# Designing a minibinder for a Saprospiraceae alpha/beta fold hydrolase

The target is an alpha/beta fold hydrolase from a Saprospiraceae bacterium.

Target sequence: MVTAQEYRFVEIQDGQLGFRTYGSGDPLLIINGSPGNGSDDNIFLAKKLSKHFQTIIFDYRGTGASYINKIDSNSITFEKMVTDIEKVRIGLGVKKWNVLGHGFGGLIATQYASKYPENIKRFTINRLKLKLIKIYN

Starting minibinder: MTEDEEDERFRRIIREALKEEYIRDGEYDPDDEDGVRVTTIDMDDPRLTPEEKRKAVKRAMEEFLQ

Predicted structure:
Amino acid sequence: MVTAQEYRFVEIQDGQLGFRTYGSGDPLLIINGSPGNGSDDNIFLAKKLSKHFQTIIFDYRGTGASYINKIDSNSITFEKMVTDIEKVRIGLGVKKWNVLGHGFGGLIATQYASKYPENIKRFTINRLKLKLIKIYN
Amino acid sequence: MTEDEEDERFRRIIREALKEEYIRDGEYDPDDEDGVRVTTIDMDDPRLTPEEKRKAVKRAMEEFLQ
């Protein structure tokens, strides 16, 4: 755990969403490619990029430091994940941010950019890696 | 003019950081001709409408999922 006291929280419809920032300057949201483990897997990338940006990582609803009252098919949806991201932007007071969709996070980033294109400076995605797709039939 | 240089700098910084992460994870393949591939769209481009920006984002994602 890098530093638990670095977590900040925003209220979401049915709980709280935890997020962390590193560095300063031009804001860059990094959307996690591993939705089951919170954002700890993004700390390396966030710190590398924090030399040039204020990087922001967050724990998806129901993971890490984020919680929701009930986890089911109604509470874990792309629409709610996109709304959560927008609440982080508002909670930070960021007018526009760069967005990086990392791996699986590219799907969420695309949904966010479709709904809030005016809140994004540069939209960036990288290719979905095979390790994130375990396809054995 | 300087916007073009900023776009290239942005992409280079992102690509290098992702490469370092892939190397750490043992996932970097120097023989992959695509390498660490990123697509970046300037959502601040005043020549694009909001709908054109949404379409550009969808097209970028479709290209990476194919």

All structures and binding outcomes here are computed predictions, not measurements.

## The binder's strand and flanking helices

Problem 1. The binder's Ala17 rests on the target's Leu49, its Arg37 makes a backbone hydrogen bond with the target's Arg127, and its Thr40 meets the target's Arg122 and Thr124. What does A17G+R37E+T40D do?

Solution. The result is inferior by the score, so the starting design remains the current lead. Glu37 removes a like-charge pairing and Asp40 forms a salt bridge with the target's Arg122, but Gly17 only grazes the target. Lost packing and glycine's weak helix preference may outweigh those gains.

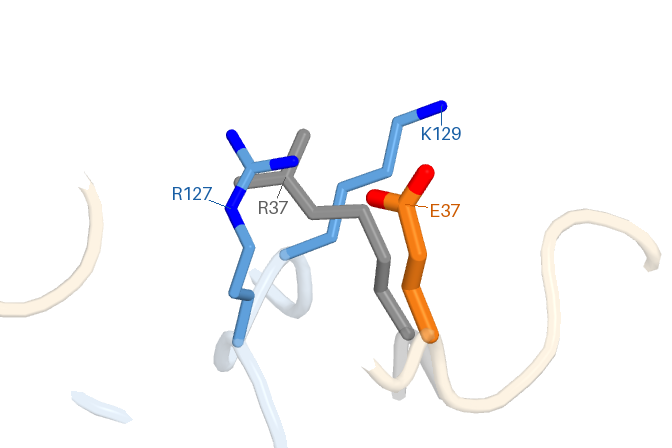
R37E near the target's Arg127 and Lys129, with the old side chain gray, the new one orange and target residues blue. The close-ups each come from a single predicted structure, whose polar contacts are dashed; the text follows the consensus of the predictions, so the two can differ.

Problem 2. The binder's Glu3 brushes the target's Arg122, Ile41 pairs with the target's Phe123, and Met61 reaches the target's Gly106, Leu107, Thr110 and Ile125. How does E3D+I41V+M61L compare?

Solution. By the score it is level with the current lead, which stays. Asp3 and Val41 keep their predecessors' contacts. Leu61 retains only the target's Thr110, suggesting that methionine's reach is dispensable.

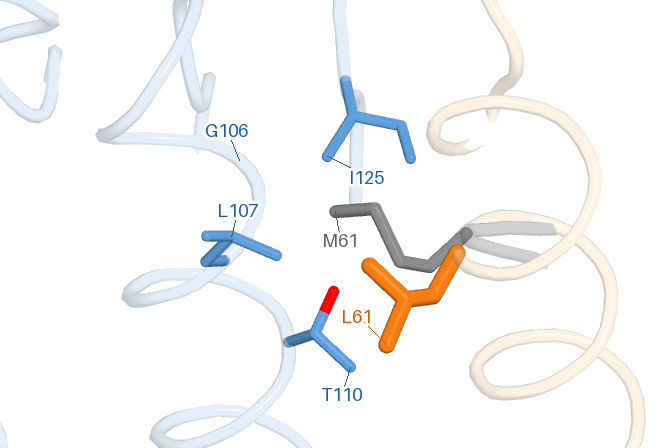
M61L beside the target's Gly106, Leu107, Thr110 and Ile125.

Problem 3. The binder's Ile41 lies against the target's Phe123, Met43 touches the target's Pro117, Ile120, Lys121 and Phe123, and Pro50 has no stable partner. What follows from I41V+M43L+P50I?

Solution. Superior by the score, this design becomes the current lead. Val41 and Leu43 preserve the backbone pairing, and Leu43 sits against the target's Ile120 and Phe123. Ile50 grazes the target's Pro117, while the binder's Lys53 and Ala60 gain contacts. The second helix may settle better, though no edit can be credited alone.

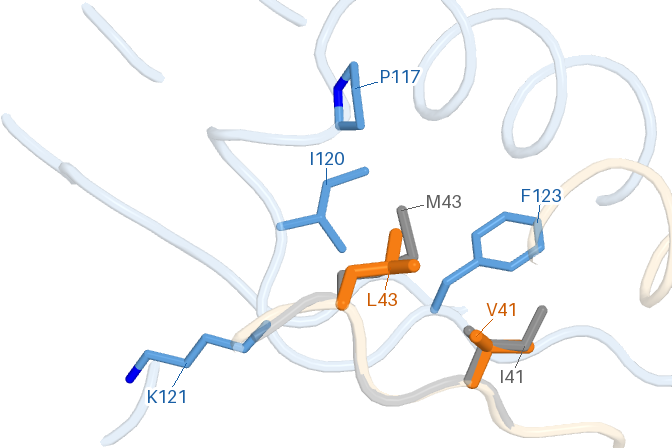
M43L+I41V with the target's Pro117, Ile120, Lys121 and Phe123.

Problem 4. The binder's Asp29 has no stable partner, Arg37 now skims the target's Ile125 to Arg127, and Met61 touches the target's Leu107 and Thr110. What about D29V+R37P+M61L?

Solution. The score marks it inferior, and it is dropped. Val29 finds no partner, Pro37 makes only glancing contact, and Leu61 loses the target's Leu107. Proline may constrain the loop entering the strand, but the contacts give no clear explanation.

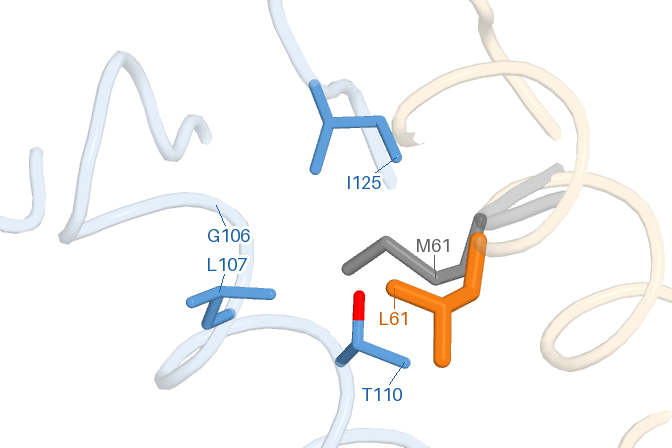
M61L near the target's Leu107 and Thr110.

## The first helix and the loop after the strand

Problem 5. The binder's Glu20 forms a salt bridge with the target's Lys48, Val38 touches the target's Thr124, and Leu43 meets the target's Ile120 and Phe123. How does E20A+V38Y+L43Q fare?

Solution. It is inferior by the score and is set aside. Ala20 loses the salt bridge, Tyr38 gains no new partner, and Gln43 puts a polar amide against the same hydrophobic pair. The second helix also loses contacts, so several causes are plausible.

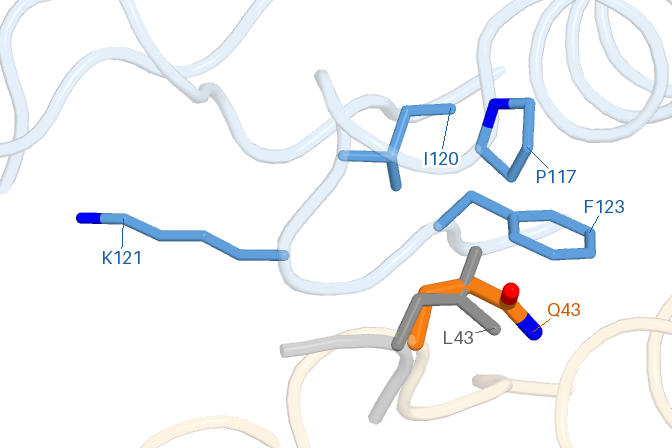
L43Q beside the target's Ile120 and Phe123.

Problem 6. The binder's Arg9 grazes the target's His52, while Glu20 and Asp44 form salt bridges with the target's Lys48 and Lys96, respectively. What happens with R9E+E20V+D44E?

Solution. The score finds this far inferior, and the current lead holds. Glu9 loses contact and Val20 gives up its salt bridge. Glu44 keeps its own but loses a backbone hydrogen bond to the target's Lys121. These losses, with valine's poor fit to helices, probably add up.

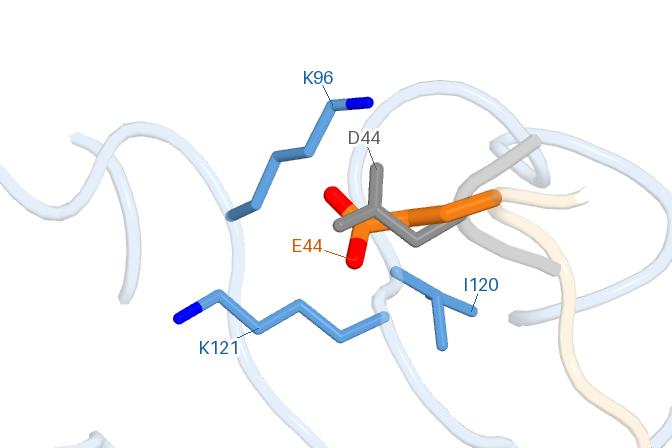
D44E with the target's Lys96, Ile120 and Lys121.

Problem 7. The binder's Glu21 leans on the target's Phe44. What does E21K change?

Solution. This single edit is superior by the score and joins the current lead. Lys21 touches the target's Phe44 and Leu45, and the binder's Gly35 gains a backbone hydrogen bond to the target's Asn126. Lysine's long hydrocarbon stem likely suits this patch, and its positive charge may suit the target's nearby Asp41, although no salt bridge appears.

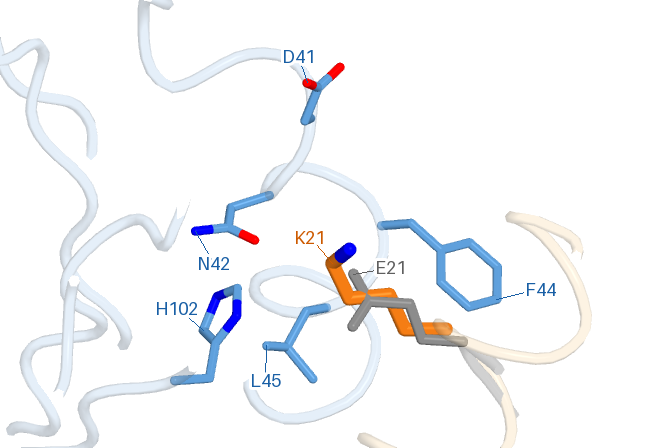
E21K near the target's Asp41, Phe44 and Leu45.

Problem 8. The binder's Ile14 nestles against the target's Leu49 and Leu100, Arg24 touches the target's Phe44, and Thr40 hydrogen-bonds to the target's Thr124. How does I14Y+R24V+T40Y compare?

Solution. It proves inferior by the score and is not kept. Val24 holds its contact, but Tyr14 trades the target's Leu100 for Leu28, Phe53 and Thr124, and Tyr40 shifts its hydrogen bond to the target's Arg122. The added rings may crowd the interface despite touching more of it.

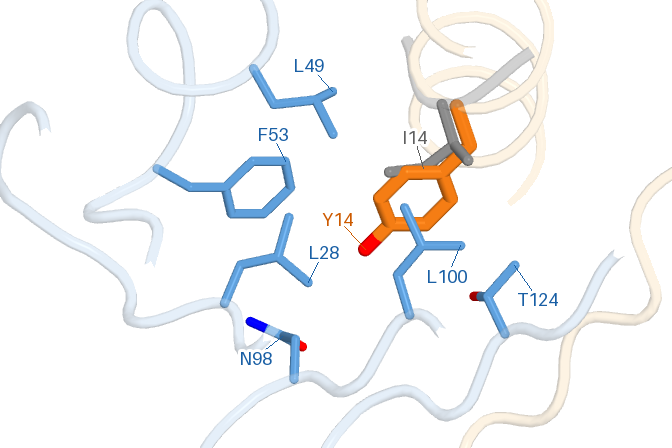
I14Y among the target's Leu28, Leu49, Phe53, Leu100 and Thr124.

Problem 9. The binder's Lys21 covers the target's Phe44 and Leu45, Leu43 meets the target's Ile120 and Phe123, and Asp44 pairs with the target's Lys96. What comes of K21L+L43H+D44S?

Solution. Far inferior by the score, it is discarded. Leu21 loses the target's Leu45, and Ser44 cannot form the salt bridge. His43 hydrogen-bonds to the backbone of the target's Pro117 but leaves Phe123. One new polar bond seems a poor exchange for these losses.

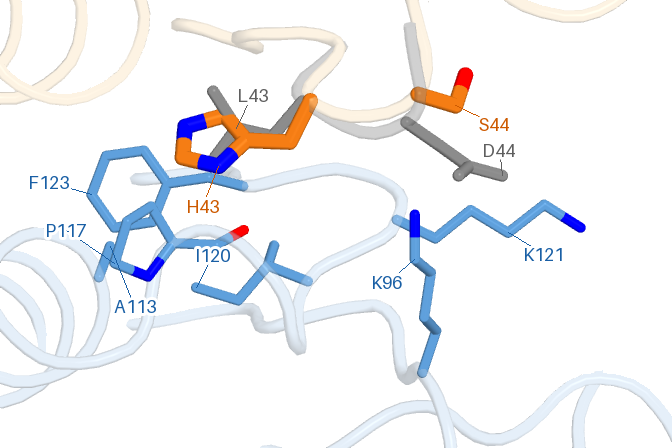
L43H+D44S near the target's Lys96, Pro117, Ile120, Lys121 and Phe123.

## Along the target's strand

Problem 10. The binder's Phe10 sits among the target's Phe53, Asn98, Arg122 and Thr124, Leu43 meets the target's Ile120 and Phe123, and Glu63 has no stable partner. What does F10M+L43A+E63F do?

Solution. By the score it is far inferior, leaving the current lead in place. Phe63 reaches the target's Arg127, but Met10 loses the target's Thr124 and Ala43 its Phe123. Alanine may be too small to fill leucine's space, though it is not tested alone.

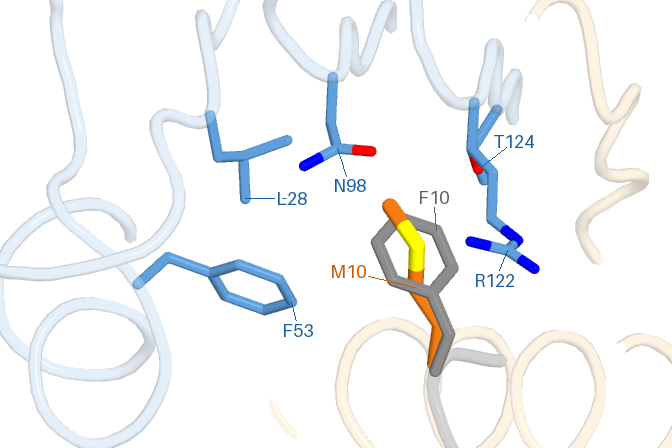
F10M with the target's Phe53, Asn98, Arg122 and Thr124.

Problem 11. The binder's Asp32 has no stable partner, Thr39 pairs with the backbone of the target's Ile125, and Val41 meets the target's Phe123 through backbone and side chain. How does D32Y+T39V+V41D fare?

Solution. The design is far inferior by the score and goes no further. Tyr32 finds no partner and both backbone pairings survive, but Asp41 of the binder loses side-chain contact with the target's Phe123. A charge on this hydrophobic face, from a poor strand former, is the likeliest cause.

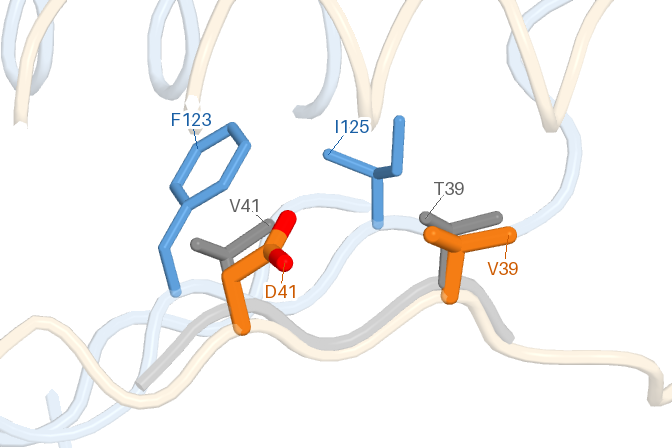
T39V+V41D opposite the target's Phe123 and Ile125.

Problem 12. The binder's Arg24 touches the target's Phe44, Glu27 brushes the target's Lys131, and Leu43 meets the target's Ile120 and Phe123. What about R24K+E27A+L43E?

Solution. The score rates it far inferior, so nothing carries forward. Lys24 keeps its contact and Ala27 loses a faint one. Glu43 leaves the target's Phe123, and the binder's Lys53 and Arg54 lose their contacts. A carboxylate probably suits this hydrophobic spot poorly.

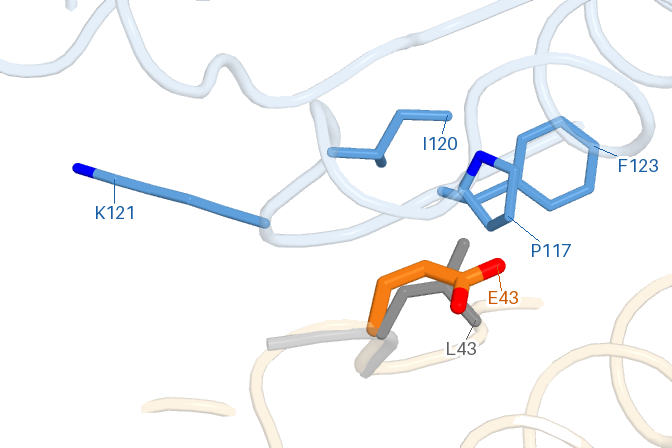
L43E near the target's Pro117, Ile120, Lys121 and Phe123.

## Side chains of the helices and loop

Problem 13. The binder's Met61 touches the target's Leu107 and Thr110. What does M61L do alone?

Solution. The score is essentially unchanged, and the current lead keeps methionine. Leu61 touches only the target's Thr110, and the binder's Arg9 loses its hydrogen bond to the target's His52. Neither lost contact appears essential.

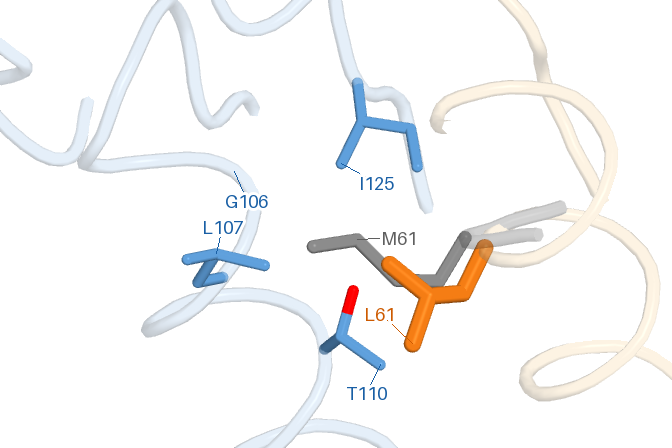
M61L alongside the target's Leu107 and Thr110.

Problem 14. The binder's Phe10 contacts the target's Phe53, Asn98, Arg122 and Thr124, Met61 touches the target's Leu107 and Thr110, and Glu63 has no stable partner. How does F10T+M61L+E63R compare?

Solution. It comes out inferior by the score and is dropped. Thr10 only grazes the target's Phe53, Leu61 keeps the target's Thr110, and Arg63 finds no partner. Since M61L alone is neutral, the small, polar threonine is the main suspect.

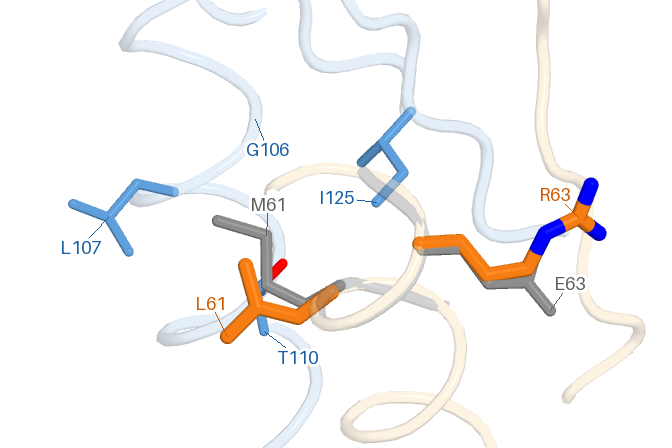
M61L+E63R with the target's Gly106, Leu107, Thr110 and Ile125.

Problem 15. The binder's Asp44 forms a salt bridge with the target's Lys96 and also contacts its Lys121. What follows from D44W?

Solution. Tryptophan is inferior by the score, so aspartate stays. Trp44 preserves both packing and backbone bonding with the target's Lys121. Only the salt bridge disappears, suggesting that it matters and that bulk cannot replace it.

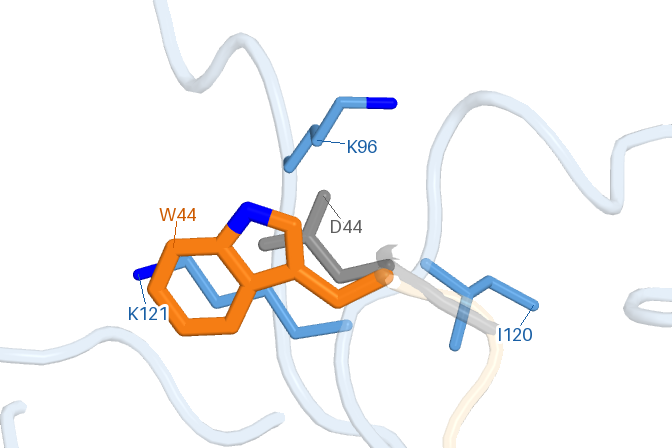
D44W beside the target's Lys96 and Lys121.

Problem 16. The binder's Phe10 sits among the target's Phe53, Asn98, Arg122 and Thr124, Asp44 pairs with the target's Lys96, and Val57 touches the target's Thr110, Ala113 and Phe123. What happens with F10Y+D44E+V57I?

Solution. By the score, this step is inferior and is not adopted. Tyr10 hydrogen-bonds to the target's Thr124 and Ile57 keeps valine's partners. Glu44 loses both the salt bridge and the backbone bond to the target's Lys121, so its extra length may be responsible.

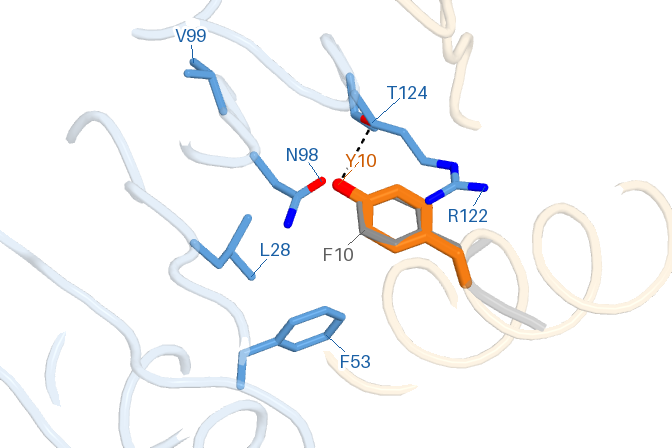
F10Y among the target's Phe53, Asn98, Arg122 and Thr124.

Problem 17. The binder's Phe10 contacts the target's Phe53, Asn98, Arg122 and Thr124. What does F10L do alone?

Solution. The two designs are comparable by the score, and the current lead stands. Leu10 retains only the target's Phe53 and Arg122. A sizeable hydrophobic side chain seems sufficient here, even without a ring.

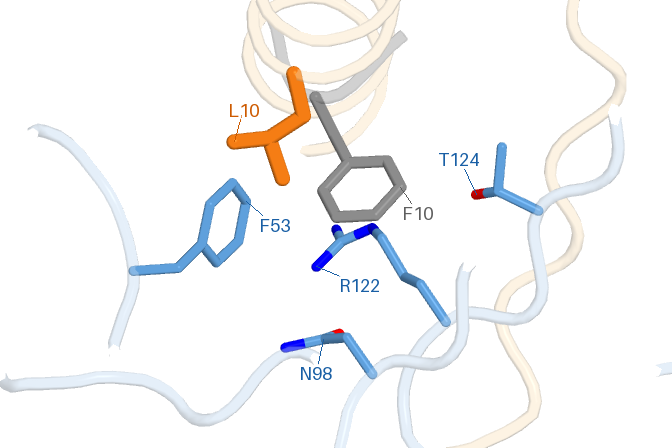
F10L with the target's Phe53, Asn98, Arg122 and Thr124.

## The complete interface

The best design carries I41V+M43L+P50I from step 3 and E21K from step 7. It is far superior to the start by the score, and its interface is predicted with confidence.

Final sequence: MTEDEEDERFRRIIREALKEKYIRDGEYDPDDEDGVRVTTVDLDDPRLTIEEKRKAVKRAMEEFLQ

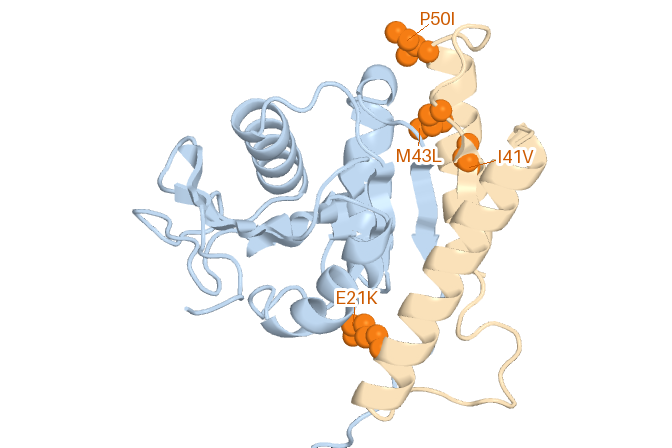
The final complex, with the target pale blue, the binder pale orange and side chains that differ from the start as orange spheres.

The predictions favor a binder whose residues 39, 41 and 43 pair with the backbone of the target's Ile125, Phe123 and Lys121. Hydrophobic Val41 and Leu43 cover the target's Phe123 and Ile120, and the short, acidic Asp44 meets the target's Lys96.

On the binder's first helix, they favor phenylalanine or leucine at 10 against the target's Phe53, and lysine at 21 over its Phe44 and Leu45. Grouped edits also tentatively support keeping the binder's Ile14 and Ala17 against the target's Leu49, and Glu20 beside its Lys48. On the second helix, Val57 and either methionine or leucine at 61 cover the target's Thr110.

The predictions disfavor losing the salt bridge at binder position 44. Less certainly, because these edits come in groups, they disfavor polar, charged or tiny side chains at 43, a charge at 41, a small polar residue at 10, and bulky rings at 14 and 40.